How does a binder grip a mostly helical surface where greasy side chains sit among charged and polar ones? This site on a TlpA family protein disulfide reductase from Saprospiraceae mixes isoleucine, leucine and methionine with aspartate, arginine and glutamine, so a partner must cover hydrocarbon without stranding polar groups. Nothing here was measured: the structures and all effects on binding are a model's predictions.

Target sequence: MSAKSYPWYLIGGIFAFLVIRYFYFQNPLVFGATAPLFCKERTDGRIICLDSAVDHYVLLDFWGSWCGPCRSANQIYALMYDRYQNASFKEAKGIRFISVALEKNRNNALLAIRQDGLHWPDQIIQEEMLDSELAKLYNIKRLPASFLIGPGGRIILSDPDIKELDDYLAHNLLKN

Starting nanobody, numbered sequentially along the chain: EVQLVESGGGLVQAGGSLRLSCVASGITIGDTAMAWYRQPPGNERDWVATIWWDSSRYADSVKGRFTVSRDNAKNTLYLQMNSLEPEDTATYYCWDVFNKIWGQGTLVTVSS

Predicted structure:
Amino acid sequence: MSAKSYPWYLIGGIFAFLVIRYFYFQNPLVFGATAPLFCKERTDGRIICLDSAVDHYVLLDFWGSWCGPCRSANQIYALMYDRYQNASFKEAKGIRFISVALEKNRNNALLAIRQDGLHWPDQIIQEEMLDSELAKLYNIKRLPASFLIGPGGRIILSDPDIKELDDYLAHNLLKN
Amino acid sequence: EVQLVESGGGLVQAGGSLRLSCVASGITIGDTAMAWYRQPPGNERDWVATIWWDSSRYADSVKGRFTVSRDNAKNTLYLQMNSLEPEDTATYYCWDVFNKIWGQGTLVTVSS
């Protein structure tokens, strides 16, 4: 078979497919995007809302009890909460931690929350894994995933490394 | 390059104590979060303790018996293990959380 019998349109088709796949998996929730608003029930039955009137940073973290890297990150988030829970910032009065566990079984999340020391009140469990309402709202395709949301409801950091997150918070601390 | 080298493992009687060391090179241990993990024979690696800044966390199974600490001048992470039980038998690894680097491990055997 000669090289001239090779259809160029097949090569073009493969390239177009790869380009389309690349853009499909992009998350539009990047720096400066408006964070989607929601109200959800916490594990203690109270309703919490993410709204645009908050004058705090919000760390929104998506995780799962079954996700090994998430469990490792939780150990650091627990320490961050202890450090920053009463902090004031140059552009925000404080920071809220909101965790969303994506599970099949709610009890697995409750156990992991206790084991990992996630002792902030805003704990949300959704039982439809990546098909869960909040996962769809935030276009979560894989875990772990997190967002730092600024005052006024805009995304400051999209899926940052924990070190990047801490560097940002530390540099923006208000002097006491 | 970056290396983490554990030492201090060995055979100890139940109720005894042991101190593990993890010497780091190529990084500054005070600029990262550090952790200890352990892998019991025939089992998966389990989290033991994490230290970052002046704060630390412990797995429930070791809380009150183990203490993680570091000496920034010696660039060394420590794990003080007291009141050892046969269930503590494992290979112990240090882990650089931010740089995602494992040490080679040191074996601890606790005999009854």

Each step tests one or two swaps on the incumbent, the best design so far.

## Step 1: W53Y and S56T

In the binder's CDR2 loop, Trp53 rests against target Leu79, Met80, Arg83 and Asp166, while Ser56 grazes Leu79. With both swapped, the modelled interface holds level, and the starting design stays. Tyr53 packs only against Arg83, and binder Trp52 trades target Ile76 for Arg83.

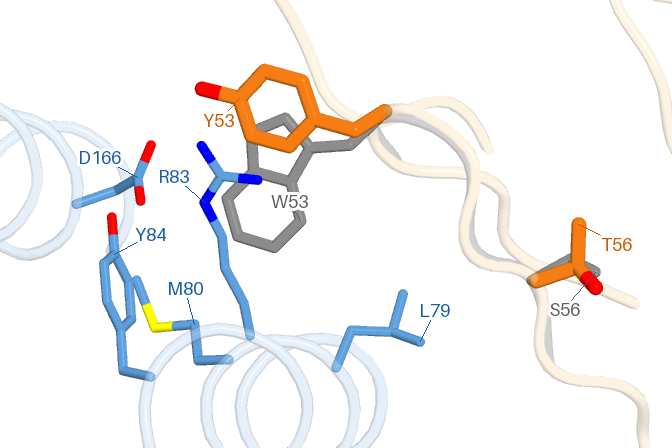
W53Y and S56T near target Leu79, Met80, Arg83 and Asp166, with old side chains gray, new ones orange and target residues blue. These views use one predicted model apiece and draw its polar contacts as dashes; the text goes by what most predictions agree on, which may be fewer bonds.

## Step 2: S56T

Now Ser56, at the fringe of target Leu79, changes alone. The modelled interface deteriorates. Threonine still only brushes Leu79, while binder Trp53 loses target Leu79 and Met80, and binder Arg57 stops packing against target Gln75. By comparison, W53Y seems to offset this cost in step 1.

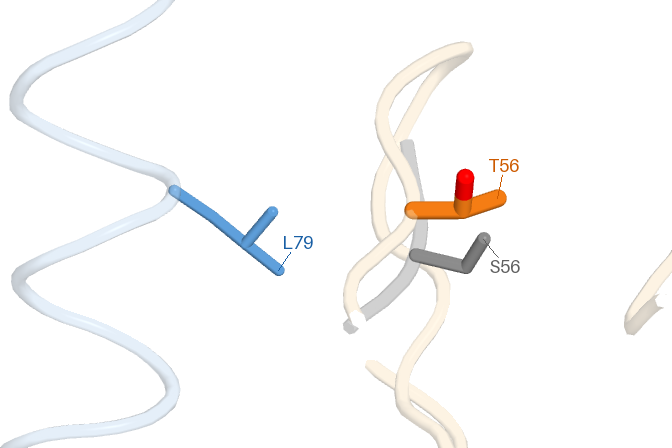
S56T beside target Leu79.

## Step 3: S56T and V97G

The same swap comes with a change to CDR3's Val97, which leans on target Ile76. The modelled interface improves, and both swaps enter the incumbent. Glycine hardly reaches Ile76, but binder Ala33 and Trp95 now meet it, with Trp95 also covering target Ser72. Since S56T alone is harmful, V97G earns the credit, probably by letting its neighbours approach.

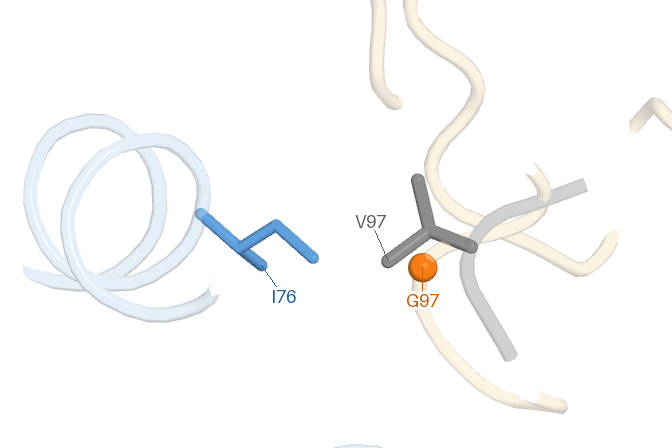
V97G beside target Ile76.

## Step 4: T56K

Binder Thr56, which skims target Leu79, becomes lysine. Little changes in the modelled interface, so threonine stays. Lysine is just as peripheral, and its charge apparently finds no partner.

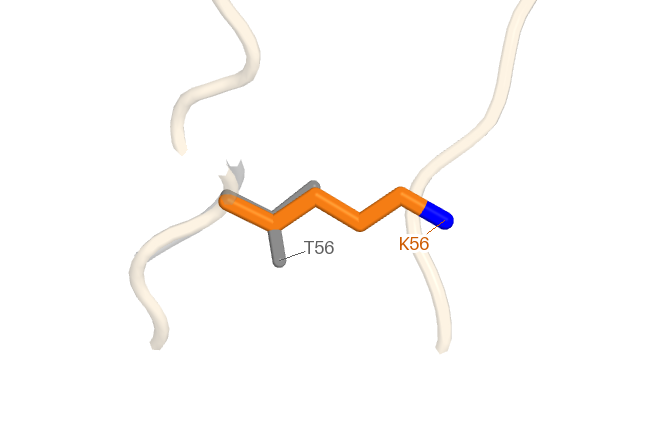
T56K, with no target residue near enough to draw.

## Step 5: S55A and W95S

Binder Ser55 lightly touches target Leu79, and Trp95 covers target Ser72 and Ile76. When both are replaced, the modelled interface deteriorates. Ala55 remains marginal and Ser95 has no lasting contact, although binder Phe98 picks up Ile76. Losing the indole ring is the likelier cause, but neither swap is tested alone.

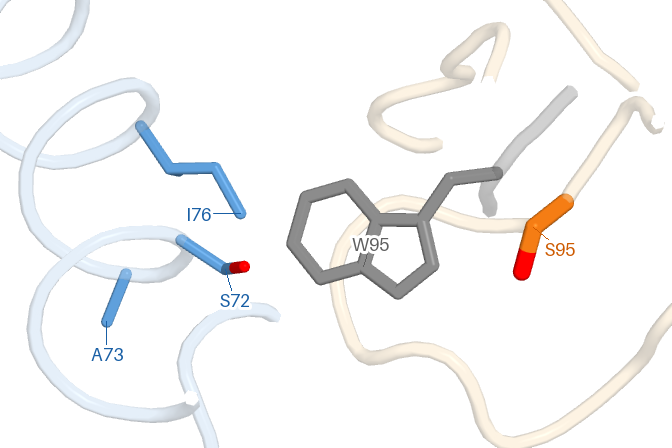
W95S near target Ser72, Ala73 and Ile76.

## Step 6: R57K

Binder Arg57 lies along target Ala78 and Leu79 and hydrogen-bonds to Gln75 and the Asp116 backbone. With lysine, the modelled interface deteriorates. The same contacts persist, so they do not explain the decline.

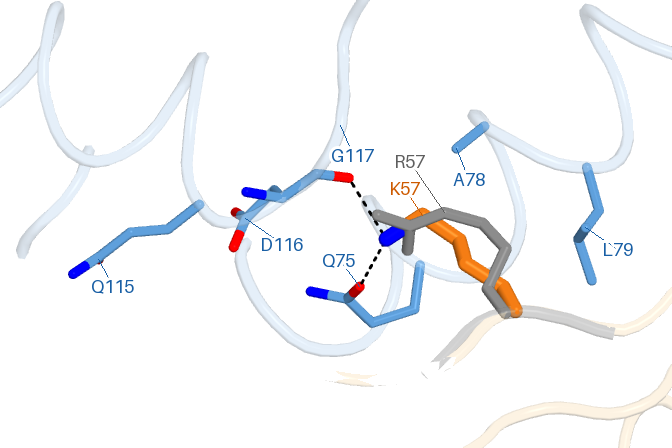
R57K among target Gln75, Ala78, Leu79 and Asp116.

## Step 7: W53Y

In the incumbent, Trp53 packs only against target Arg83. Tyrosine improves the modelled interface and is carried forward. It keeps that contact, while binder Trp52 again shifts from target Ile76 to Arg83. A smaller side chain may give its neighbour room to settle.

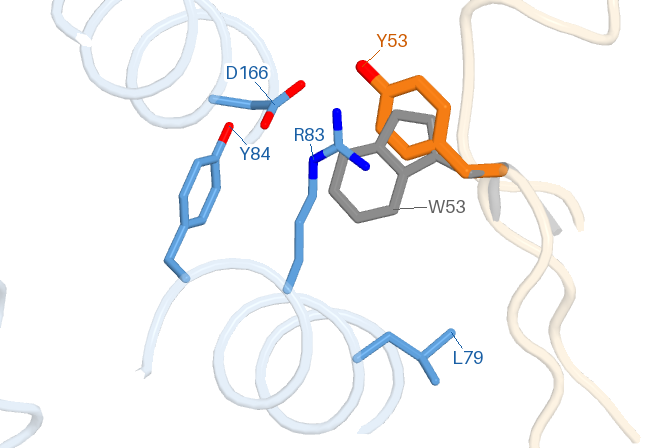
W53Y near target Leu79, Arg83, Tyr84 and Asp166.

## Step 8: S55L

Binder Ser55, scarcely reaching target Leu79, becomes leucine. The modelled interface improves, giving a new incumbent. Leu55 nestles against target Leu79 and Arg83, plausibly because its longer, nonpolar side chain suits both leucine and arginine's hydrocarbon stem.

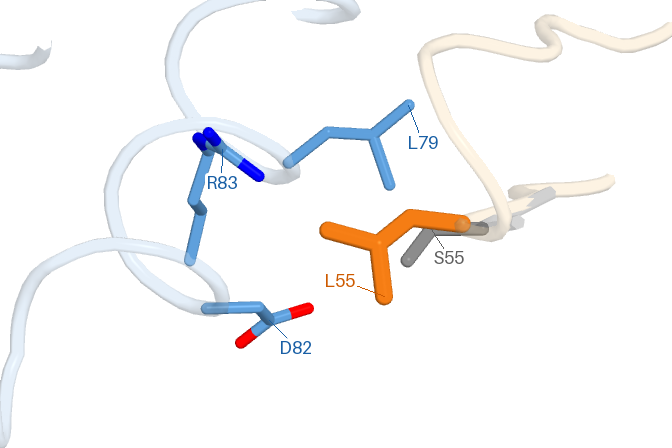
S55L beside target Leu79, Asp82 and Arg83.

## Step 9: G97R

Arginine replaces binder Gly97, which has only a glancing contact with target Ile76. The modelled interface deteriorates sharply. Arg97 meets Ile76 and hydrogen-bonds to the side chain and backbone of target Ser72, but binder Ala33 and Trp95 lose their hold on this patch. The new bonds appear to be poor compensation for the displaced packing.

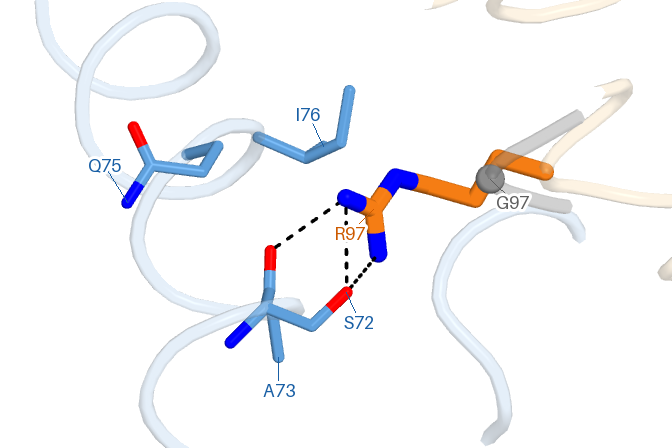
G97R near target Ser72, Gln75 and Ile76.

## Step 10: F98M

CDR3's Phe98 sits against target Ile162 and Lys163. Methionine leaves the modelled interface about as it was and is not adopted. It retains only Lys163, and binder Trp95 slips off target Ile76. These losses carry no evident penalty, suggesting that the phenyl ring is not essential.

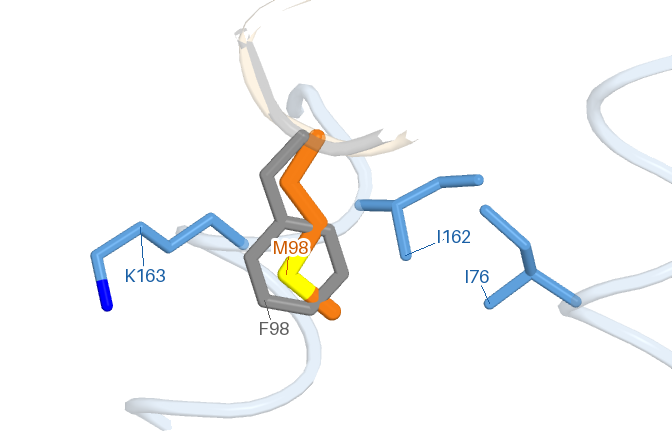
F98M near target Ile76, Ile162 and Lys163.

## Step 11: R57K

This swap returns on the updated incumbent, whose Arg57 still engages target Gln75, Ala78, Leu79 and Asp116. The modelled interface is essentially unchanged, and arginine stays. Lysine again preserves the contacts, so the contrast with step 6 may reflect the surrounding swaps or variability in the prediction.

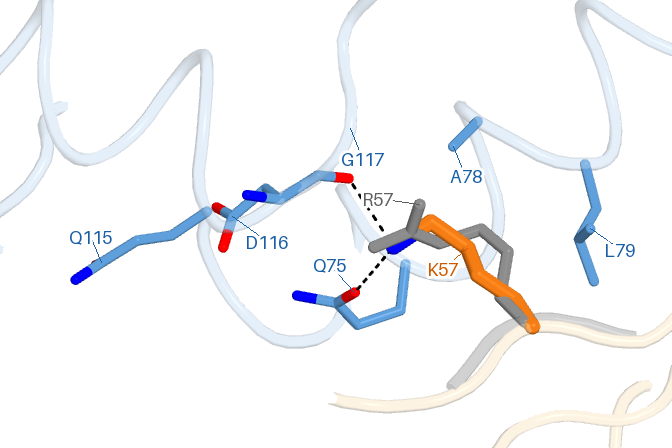
R57K beside target Gln75, Leu79, Gln115 and Asp116.

## Step 12: Y53N

Binder Tyr53 rests on target Arg83 and by now also hydrogen-bonds to Asp166. With asparagine the modelled interface holds steady, so tyrosine is retained. Asn53 loses the bond and merely grazes Arg83. This suggests that step 7 owes more to shedding tryptophan's bulk than to gaining tyrosine.

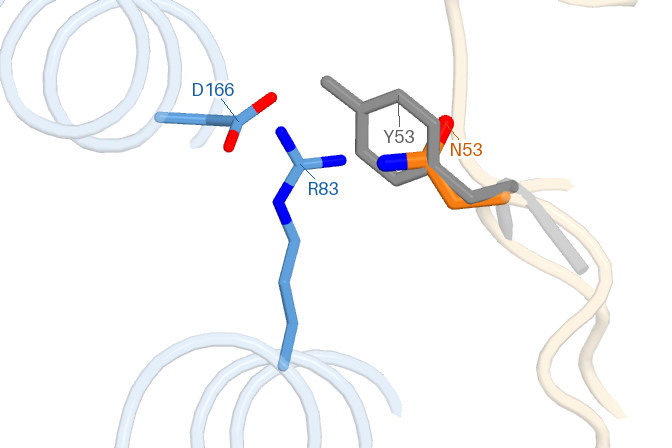
Y53N near target Arg83 and Asp166.

## Step 13: W52M and G97T

Binder Trp52 spans target Leu79, Met80, Arg83 and Asp166, while Gly97 just reaches target Ile76. Under this pair of swaps, the modelled interface deteriorates severely. Met52 keeps only Leu79 and Met80. Thr97 presses on Ile76, and binder Trp95 loses both Ile76 and target Ser72. The apparent crowding recalls step 9, though either swap could contribute.

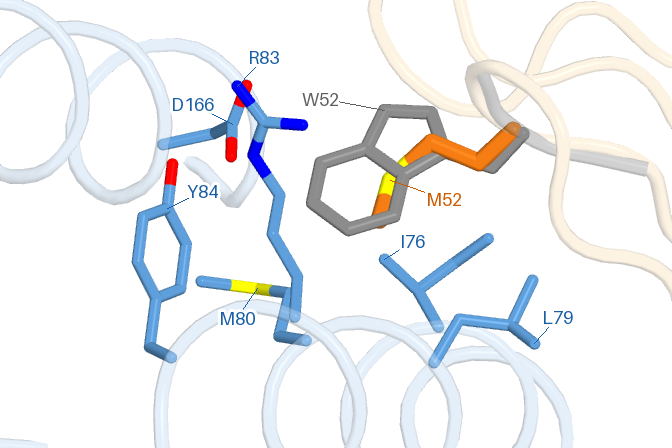
W52M among target Leu79, Met80, Arg83 and Asp166.

## Step 14: L55N

Binder Leu55, lying against target Leu79 and Arg83, becomes asparagine. A large deterioration of the modelled interface follows. Asn55 makes only faint contact with either. As the two side chains are similar in size, nonpolar character is probably what this position needs.

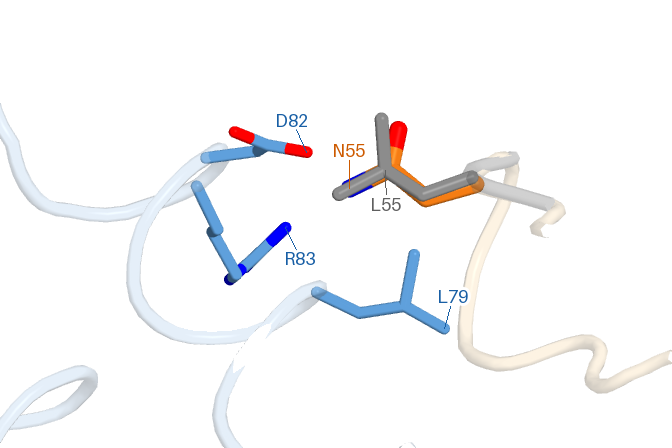
L55N beside target Leu79, Asp82 and Arg83.

## Step 15: I51L

Binder Ile51 brushes target Leu79. Its isomer leucine makes no real difference to the modelled interface, and the incumbent stands. Leu51 has no persistent target contact, consistent with a minor role at this surface.

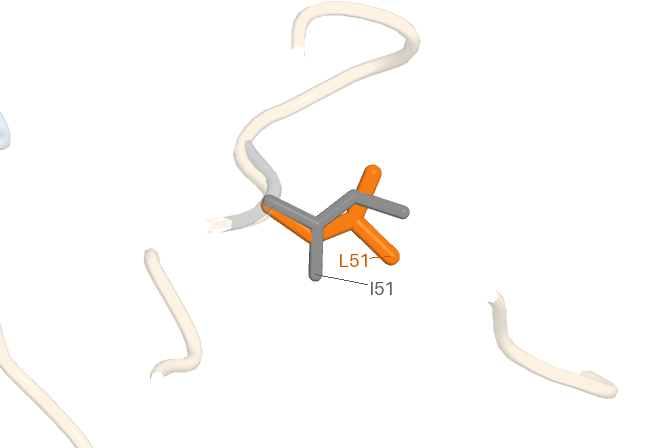
I51L, with no target residue close enough to show.

## Step 16: W52Y

Tyrosine replaces binder Trp52 across target Leu79, Met80, Arg83 and Asp166. The modelled interface improves, and the swap is kept. Tyr52 preserves that packing and adds a hydrogen bond to Asp166, which binder Phe98 now also touches. The phenol likely suits this mixed patch by offering a ring for packing and a hydroxyl for the carboxylate.

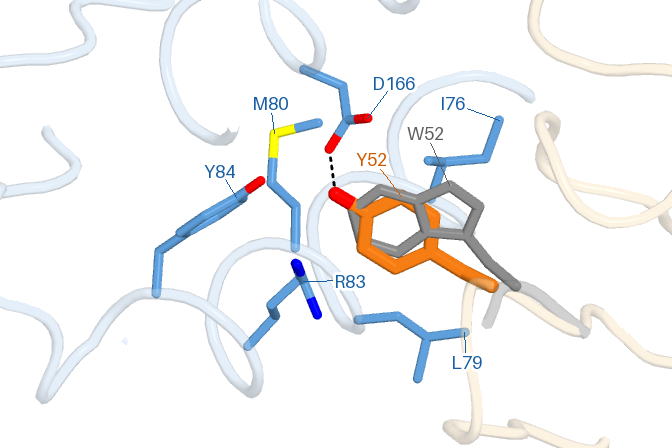
W52Y among target Leu79, Met80, Arg83 and Asp166.

## Step 17: T32D

CDR1's Thr32, which has no stable target contact, becomes aspartate. The modelled interface is much the same, so threonine remains. Asp32 also stays clear of the target, and a new salt bridge between binder Lys100 and target Asp161 brings no evident benefit.

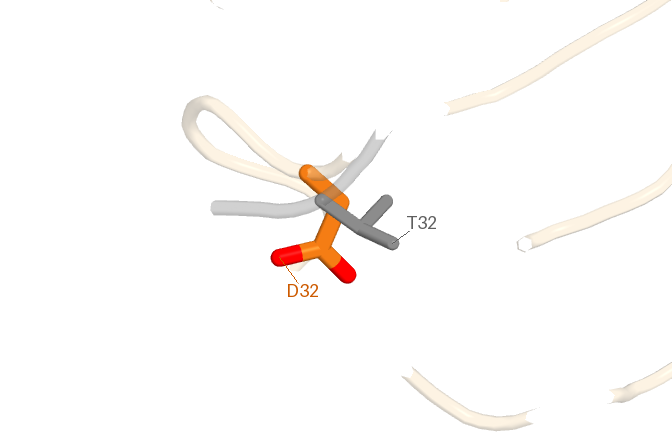
T32D, with no target residue within drawing range.

## The resulting design

The best design comes from step 16 and carries W52Y, W53Y, S55L, S56T and V97G. Its modelled interface is greatly improved over the start and is predicted with confidence.

Final sequence: EVQLVESGGGLVQAGGSLRLSCVASGITIGDTAMAWYRQPPGNERDWVATIYYDLTRYADSVKGRFTVSRDNAKNTLYLQMNSLEPEDTATYYCWDGFNKIWGQGTLVTVSS

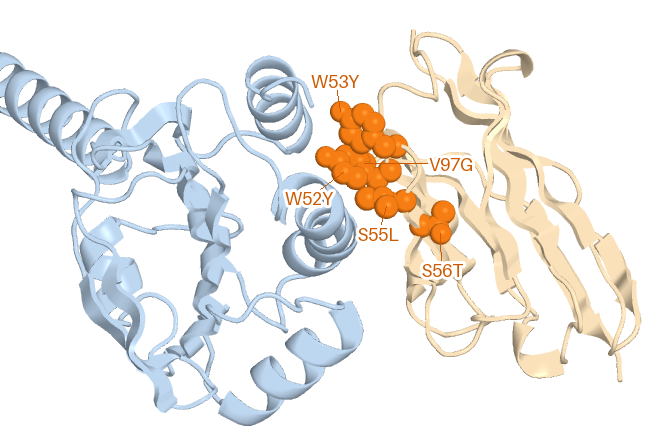
The final complex, with the target pale blue, the binder pale orange and side chains that differ from the start as orange spheres.

## What this target wants

Around target Leu79, Met80, Arg83 and Asp166, the predictions favor a binder with tyrosine at 52 for packing and hydrogen bonding, nonpolar leucine at 55, and something smaller than tryptophan at 53. Binder Arg57 bonds to target Gln75 and the backbone of Gln115 and Asp116, and lysine at best matches it. Binder Thr56 is carried along with no demonstrated benefit.

Around target Ser72 and Ile76, they favor glycine at binder position 97, apparently to leave room for binder Trp95 and Ala33. The binder's framework adds Tyr37, Trp47 and Thr50, which meet target Ser72, Gln75 and Leu79 respectively. Binder Phe98 covers target Ile162 and Lys163, though methionine is tolerated.

On the binder, the predictions argue against a small polar residue at 55, added bulk at 97 and, less certainly, removing the rings at 52 or 95. Judge each new contact together with the packing it displaces.